How does an antibody grip a surface that is greasy in one place and charged in the next? This site on an Ig-like domain-containing protein from Salmoninae poses that problem. Its strands carry aromatic and aliphatic side chains alongside glycines, while charged residues and polar loops need either partners or access to water.

The binder is an antibody Fv, and each chain is numbered sequentially as shown. All structures and binding effects here are computed rather than measured.

Target sequence: MAESRVHNQFKLTSKNYVEADVGEEVTLPCHLSPDTSAVATTIRWFKGTECIYLYKNGQVTERSGYKGRVSLITQELERGNVSLRLRDFRWSDTGFYICQVIHGEQKEEAAVGLRDREGKCSRTPVMFLNT

Starting design: VH: EVTLKESGPALVKPTQTLTLTCTFSGFSLDADLMGVGWIRQPPGKALEWLANILNNGFKLYNPSLKNRLTISKDTSKNQVVLTMTNMDPVDTATYYCARLDGPRFDVWGQGTMVTVSS VL: DIQMTQSPSSLSASVGDRVTITCLASEDVDNELAWYQQKPGKAPKLLIYAASNLQSGVPSRFSGSGSGTDYTLTISSLQPEDFATYYCQQTDGNPLTFGGGTKVEIK

The predicted pose of the binder on its target:
Amino acid sequence: MAESRVHNQFKLTSKNYVEADVGEEVTLPCHLSPDTSAVATTIRWFKGTECIYLYKNGQVTERSGYKGRVSLITQELERGNVSLRLRDFRWSDTGFYICQVIHGEQKEEAAVGLRDREGKCSRTPVMFLNT
Amino acid sequence: EVTLKESGPALVKPTQTLTLTCTFSGFSLDADLMGVGWIRQPPGKALEWLANILNNGFKLYNPSLKNRLTISKDTSKNQVVLTMTNMDPVDTATYYCARLDGPRFDVWGQGTMVTVSS
Amino acid sequence: DIQMTQSPSSLSASVGDRVTITCLASEDVDNELAWYQQKPGKAPKLLIYAASNLQSGVPSRFSGSGSGTDYTLTISSLQPEDFATYYCQQTDGNPLTFGGGTKVEIK
């Protein structure tokens, strides 16, 4: 039996939070550390517990609500950059995302929060103004 | 009003496991971008982050303590639990839980003093 | 790990003084920096988040500034209730890390 349990010693790095303006593109950062090609890995992105993007064996599967809006930066995979581009940011895209990279038996995960930039400065309760 | 309160033993012997419970009210841990974190402070010293648990269940640990820490939540009880194994006198500290709202710990519990003595 | 170095470690000041506390990160934290105030026997209180945003309910004499690796908390006119220890914290990367604290004492 060939070695089926070869482990890469990598970690994932990300930012805890990123912000975007509605209608623009945002990049959800995730990078292998040390820099190691991710081309032969399985990459999943989740919003909450829902997988919204799958890359495996050069093939991509996107969830219908995200179809056409999410992509990896393909030329960066060789450098271990598995960041997800999210185009046309919407209020409903707010939340925590998980970046998951699998190679052999090793699975690594990182989380990043995505917020609307306008909401950050105006998140003071405005109930009395908007009721 | 958002509140958090830490509970657990005030005195622990070396090698024992510490279990701390954070009971909170005034917010839901299921809400987007919410989380709860644990921070400790030895007497007269700086703050040290221990762990976070996010609304989606994702857990983050201080890597210097990762093999000693376990964090979990029970959203139906509005509780977050931290377990820390193999306690040592250097772990004597005040332990805080705090709400993580976006990138910030915006509301803190009062803290609970845990003394580890041989 | 991102190390946070605060300076000074302590200072003495009079009511009405302008106080400046600095926080140096070992790498760029992209304005993901918070400031906390802690009084003896009390939990920390959030003052500033994202480097310059004033938390709701915090007096406007507190302000934050800076970018990259260098950040500053300023108290424009020190009040008696501001004598406390101040901590910075980076929120850009994991593990989350705090500065060593700056104790502001009455002169």

At the outset, heavy-chain Leu33 and Leu54 lie against target Phe96, and heavy-chain Phe58 covers target Ile98 and Glu109 through Ala111. Heavy-chain CDR-H3 meets target Tyr17, while the light chain engages the target's Lys15 and Asn16.

Does the heavy-chain Gly102Asn candidate gain or lose affinity compared with the starting design?

Result: Neither; predicted affinity is about the same. In CDR-H3, the glycine makes a backbone hydrogen bond to target Tyr17. Asparagine instead bonds to the backbone of target Asn16, touches target Phe96 and makes a backbone hydrogen bond to target Arg115. The trade appears to be even, and the starting design stays.

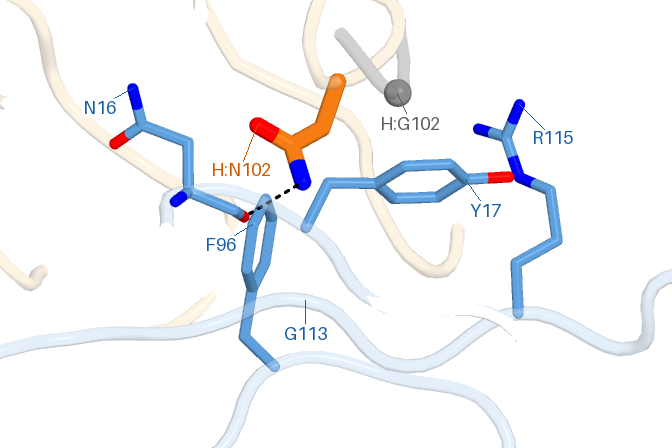
Heavy-chain Gly102Asn, with the old residue in gray, the new one in orange, and target Asn16, Tyr17, Phe96 and Arg115 in blue. Throughout, dashed lines are the polar contacts of just the one model drawn; the text goes by what most predictions agree on, which may be fewer bonds.

Would one anticipate the heavy-chain Leu54Tyr candidate to bind less well than the starting design?

Result: Yes, far weaker binding is predicted. This CDR-H2 leucine rests against target Phe96. The tyrosine candidate cannot be placed reliably on the target, so its contacts are unknown, though a longer, rigid side chain may simply not fit. Leucine stays.

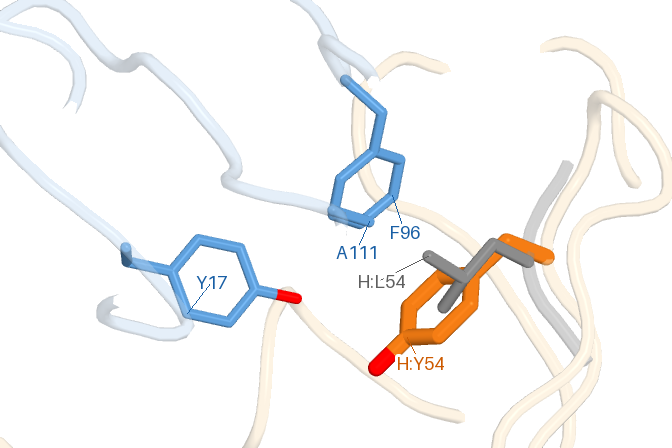
Heavy-chain Leu54Tyr laid onto the earlier design's pose, with target Tyr17, Phe96 and Ala111.

What does light-chain Asp92Gln do to the strength of the complex?

Result: Nothing notable in the prediction. Either residue at this CDR-L3 position lies against target Lys15 and forms a backbone-to-backbone hydrogen bond with target Asn16. That bond needs no particular side chain, which may explain the tolerance. Aspartate is retained.

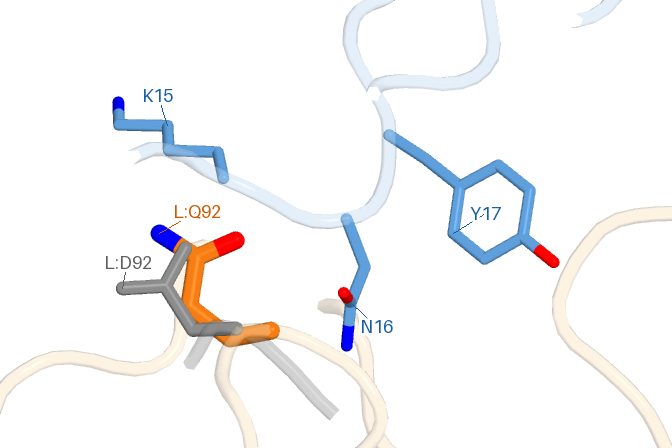
Light-chain Asp92Gln with target Lys15, Asn16 and Tyr17.

Weaker or stronger: the binder with heavy-chain Asn56Val?

Result: Much stronger, as modelled. In CDR-H2, the asparagine touches only target Gly48. Valine keeps that contact and also reaches target Phe96. A small nonpolar side chain plausibly suits the aromatic ring, and it avoids the cost of stripping water from an amide. This candidate becomes the best design so far.

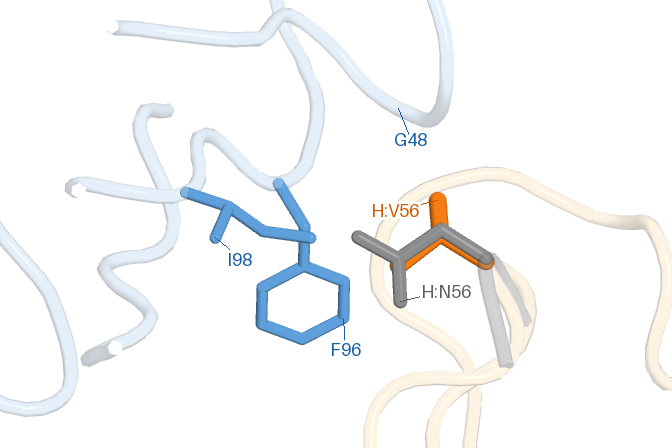
Heavy-chain Asn56Val with target Gly48, Phe96 and Ile98.

Briefly: what do heavy-chain Leu33Ile and Val56Gly together do to binding?

Result: They are predicted to impair it severely. Leu33, in CDR-H1, sits among target Tyr17, Thr94, Gly95, Phe96, Gly113 and Arg115, and Val56 meets target Gly48 and Phe96. No trustworthy pose emerges for the candidate. Isoleucine moves a branch toward the backbone and glycine removes a side chain altogether, so either could spoil the fit. Neither is carried forward.

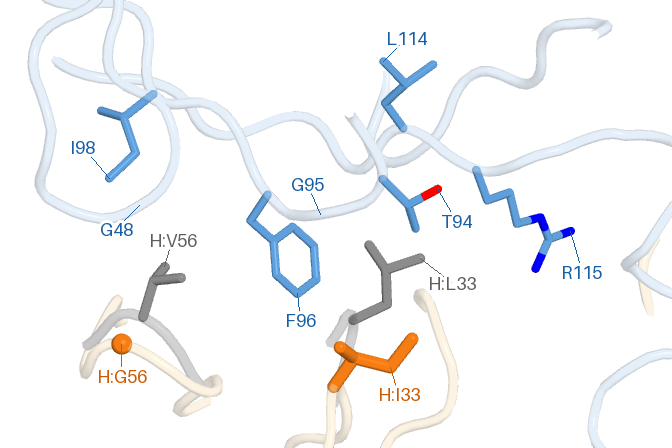
Heavy-chain Leu33Ile and Val56Gly laid onto the earlier design's pose, with target Gly48, Gly95, Phe96 and Arg115.

In the computational model, do heavy-chain Arg99Tyr and Pro103Tyr tighten or loosen the complex?

Result: They loosen the modelled complex. Both lie in CDR-H3, where position 99 has no steady target contact before or after. At 103, proline touches target Tyr17 and Arg115, whereas tyrosine meets target Asn16 and Phe96. The pose shifts, heavy-chain Gly102 loses its hydrogen bond to target Tyr17, and heavy-chain Arg104 approaches the likewise positive target Arg115. These changes may explain the loss, but it cannot be assigned to either substitution. Both are dropped.

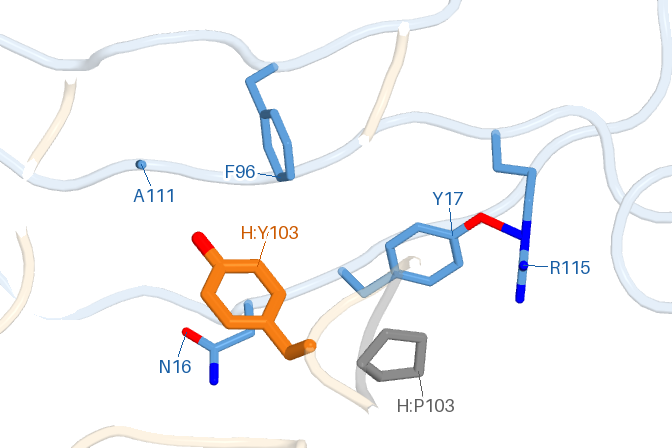
Heavy-chain Pro103Tyr with target Asn16, Tyr17, Phe96 and Arg115.

Does the heavy-chain Val56Tyr candidate gain or lose affinity compared with the best design so far?

Result: It loses a great deal of predicted affinity. Tyrosine still touches target Gly48 but exchanges target Phe96 for Thr49, and heavy-chain Leu33 loses contact with target Arg115. The ring seems too large for the space that valine occupies, and valine stays.

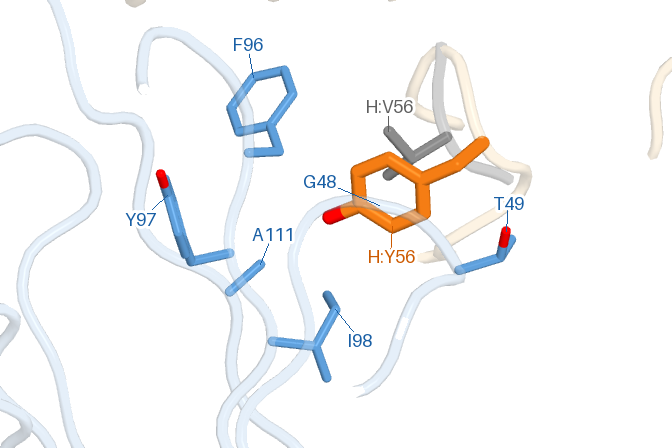
Heavy-chain Val56Tyr with target Gly48, Thr49 and Phe96.

Would one anticipate a candidate with light-chain Thr91Val and Gly93Thr to bind less well than the best design so far?

Result: No; better binding is predicted. In CDR-L3, valine preserves the backbone hydrogen bond from position 91 to target Asn16. At 93, glycine only grazes target Asn16, and threonine brushes target Ser14 as well. Such small differences do not explain the gain or show which substitution supplies it. Both join heavy-chain Val56 in the best design so far.

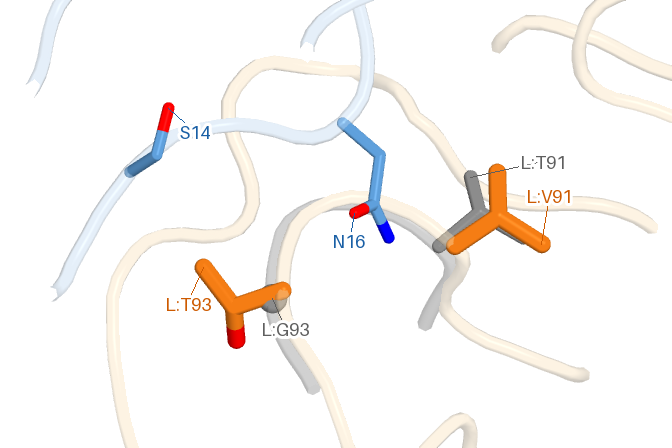
Light-chain Thr91Val and Gly93Thr with target Ser14 and Asn16.

What does heavy-chain Val56Leu do to the strength of the complex?

Result: It is predicted to weaken it greatly. Leucine keeps valine's contacts with target Gly48 and Phe96 and adds target Ile98, so the contacts alone do not account for the loss. Taken with asparagine and tyrosine, it suggests that this position needs valine's compact, beta-branched shape as well as its nonpolar surface. Valine is kept.

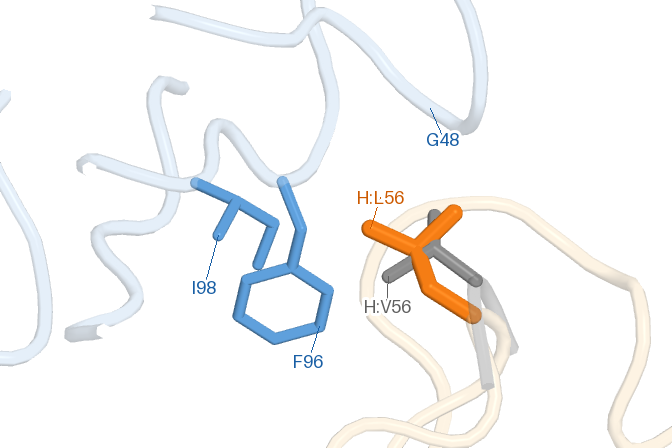
Heavy-chain Val56Leu with target Gly48, Phe96 and Ile98.

Weaker or stronger: the binder with light-chain Asp30Trp?

Result: Weaker, by prediction. This CDR-L1 aspartate forms a salt bridge with target Lys15. Tryptophan can lie against the lysine but offers no negative charge, and that contact is apparently a poor replacement for the ion pair. Aspartate stays.

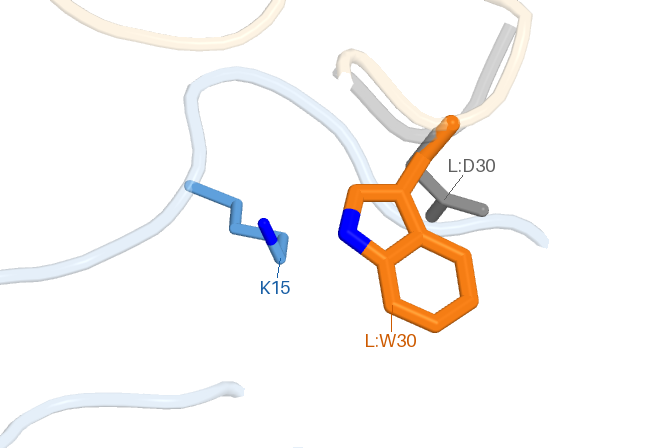
Light-chain Asp30Trp with target Lys15.

Briefly: light-chain Thr93Ile and binding?

Result: No appreciable effect is predicted. Both side chains make only glancing contact with target Ser14 and Asn16. Isoleucine shares threonine's beta branch but lacks its hydroxyl, which suggests that the hydroxyl contributes little here. Threonine is retained.

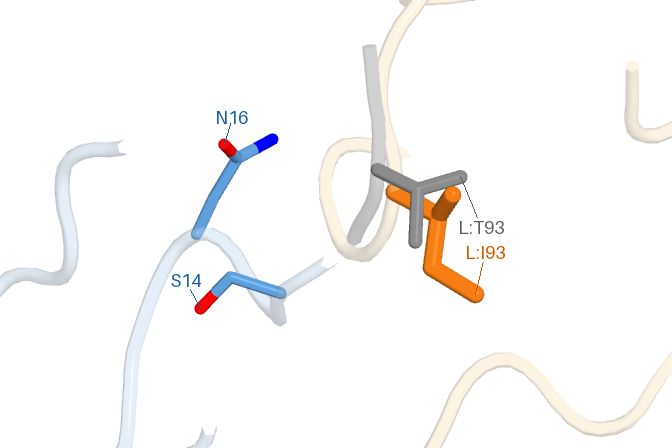
Light-chain Thr93Ile with target Ser14 and Asn16.

In the computational model, does light-chain Val29Ile tighten or loosen the complex?

Result: Neither; its modelled strength is essentially unchanged. This CDR-L1 position makes no lasting contact with the target as either residue, so the extra carbon probably has little bearing on the interface. Valine remains.

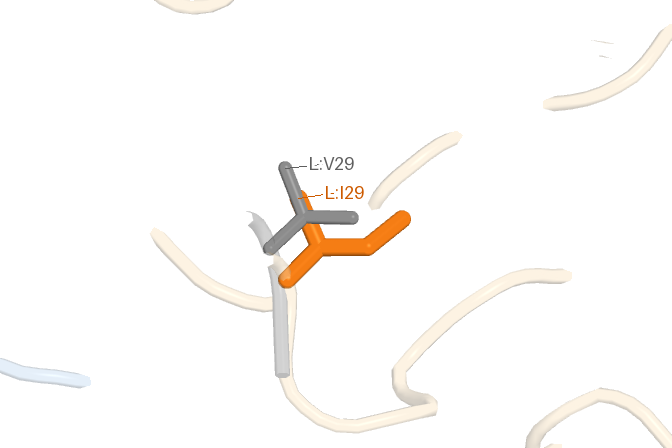
Light-chain Val29Ile, with no target residue near enough to draw.

Does the heavy-chain Leu33Asn candidate gain or lose affinity compared with the best design so far?

Result: It loses predicted affinity. Leucine nestles against target Gly95, Phe96, Gly113 and Arg115. Asparagine instead touches target Tyr17 and hydrogen-bonds to the backbone of target Leu114. The pose shifts, breaking the bond from heavy-chain Gly102 to target Tyr17 and separating heavy-chain Pro103 from target Arg115. Light-chain Glu32 does escape the like charge of target Glu19, but neither that relief nor the new bond seems to repay the lost contacts. Leucine stays.

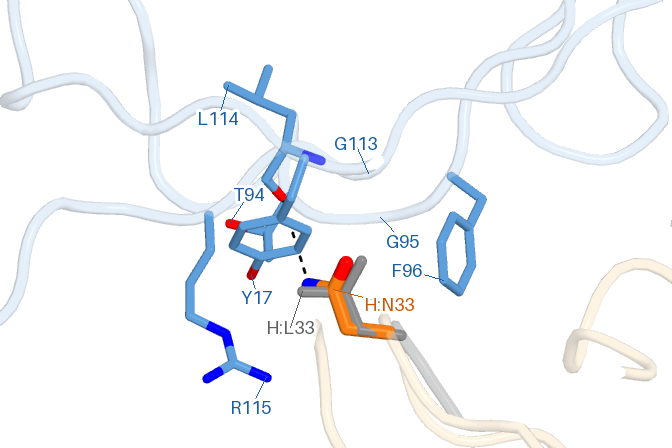
Heavy-chain Leu33Asn with target Tyr17, Gly95, Phe96, Gly113, Leu114 and Arg115.

Would one anticipate the heavy-chain Leu33Asp candidate to bind less well than the best design so far?

Result: Yes, weaker binding is expected. Aspartate forms no salt bridge with nearby target Arg115 and only skims target Gly95 and Phe96. Light-chain Glu32 also loses its salt bridge to that arginine. As with asparagine, the likely lesson is that this patch of glycines beside an aromatic ring prefers a hydrocarbon cover to a polar group. Leucine is kept.

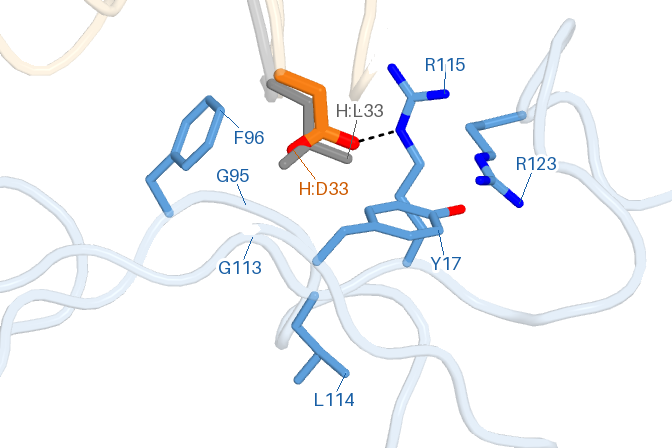
Heavy-chain Leu33Asp with target Gly95, Phe96, Gly113 and Arg115.

What does heavy-chain Gly102Asn do to the strength of the complex when made in the best design so far?

Result: It strengthens the predicted complex. Glycine's backbone hydrogen bond to target Tyr17 again gives way to a bond with the backbone of target Asn16 and contact with target Phe96. This time heavy-chain Asn55 also settles against that ring.

There are apparent costs around target Arg115, which loses its contact with heavy-chain Pro103 and its salt bridge with light-chain Glu32, and now has heavy-chain Arg104 nearby. However, that glutamate is also no longer close to target Glu19. Since the same substitution is neutral in the starting design, its value seems to depend on the substitutions adopted in between. It is carried forward.

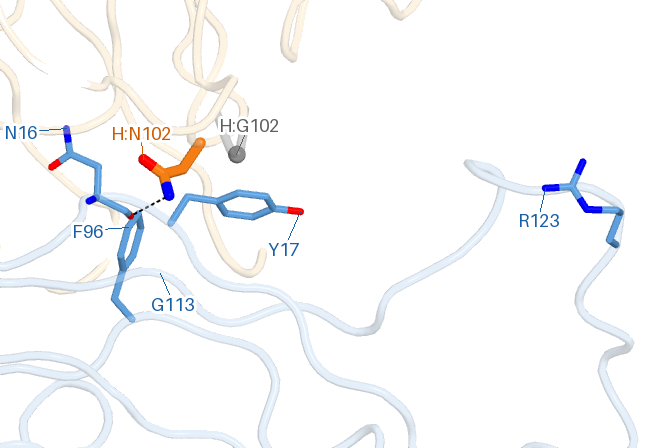
Heavy-chain Gly102Asn with target Asn16, Tyr17, Phe96 and Gly113.

Weaker or stronger: the binder with heavy-chain Pro103Arg?

Result: Neither, as modelled. Arginine keeps proline's contact with target Tyr17, adds a backbone hydrogen bond to it, and reaches target Glu19 to form a salt bridge. Light-chain Glu32 and Val91 also come against target Tyr17. Meanwhile, heavy-chain Asn55 and Asn102 leave target Phe96, and Asn102 loses its bond to target Asn16. Gains and losses appear to cancel, and proline stays.

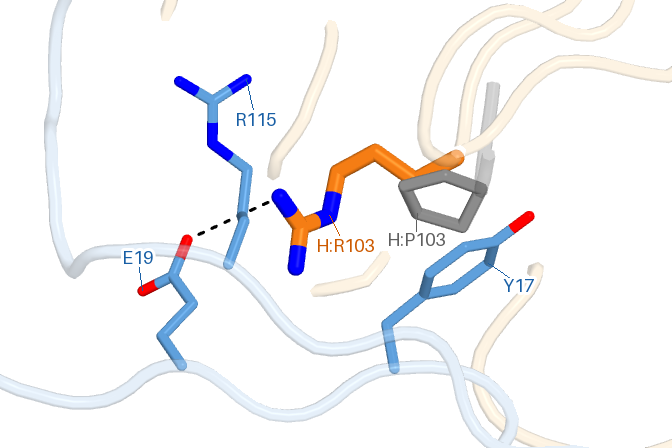
Heavy-chain Pro103Arg with target Tyr17, Glu19 and Arg115.

The best design overall combines heavy-chain Asn56Val and Gly102Asn with light-chain Thr91Val and Gly93Thr. It is predicted to bind far better than the starting design, and its interface is modelled with confidence.

Final design: VH: EVTLKESGPALVKPTQTLTLTCTFSGFSLDADLMGVGWIRQPPGKALEWLANILNVGFKLYNPSLKNRLTISKDTSKNQVVLTMTNMDPVDTATYYCARLDNPRFDVWGQGTMVTVSS VL: DIQMTQSPSSLSASVGDRVTITCLASEDVDNELAWYQQKPGKAPKLLIYAASNLQSGVPSRFSGSGSGTDYTLTISSLQPEDFATYYCQQVDTNPLTFGGGTKVEIK

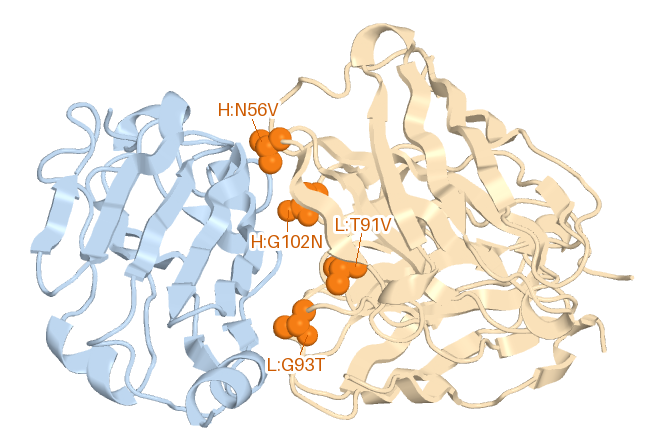
The whole final complex, with the target in pale blue, the binder in pale orange and side chains that differ from the start as orange spheres.

For this target, the predictions favor a close-fitting, largely nonpolar collar around its Phe96: leucine at heavy-chain 33 and 54, and compact valine at heavy-chain 56. With the other substitutions in place, heavy-chain Asn102 usefully links that ring to the backbone of target Asn16. Heavy-chain Phe58 covers the neighboring strands and heavy-chain Asp101 pairs with target Arg115, though no candidate tests either.

On the polar side, they favor a negative charge at light-chain 30, facing target Lys15. Light-chain Val91, Asp92 and Asn94 hydrogen-bond to target Asn16, the first two through their backbones, and light-chain 92 and 93 tolerate some variation.

The predictions argue against small polar residues at heavy-chain 33, tyrosine at heavy-chain 54, side chains larger than valine at heavy-chain 56, and trading the light-chain Asp30 salt bridge for aromatic bulk. Above all, they favor preserving the fit around target Phe96 over simply adding contacts.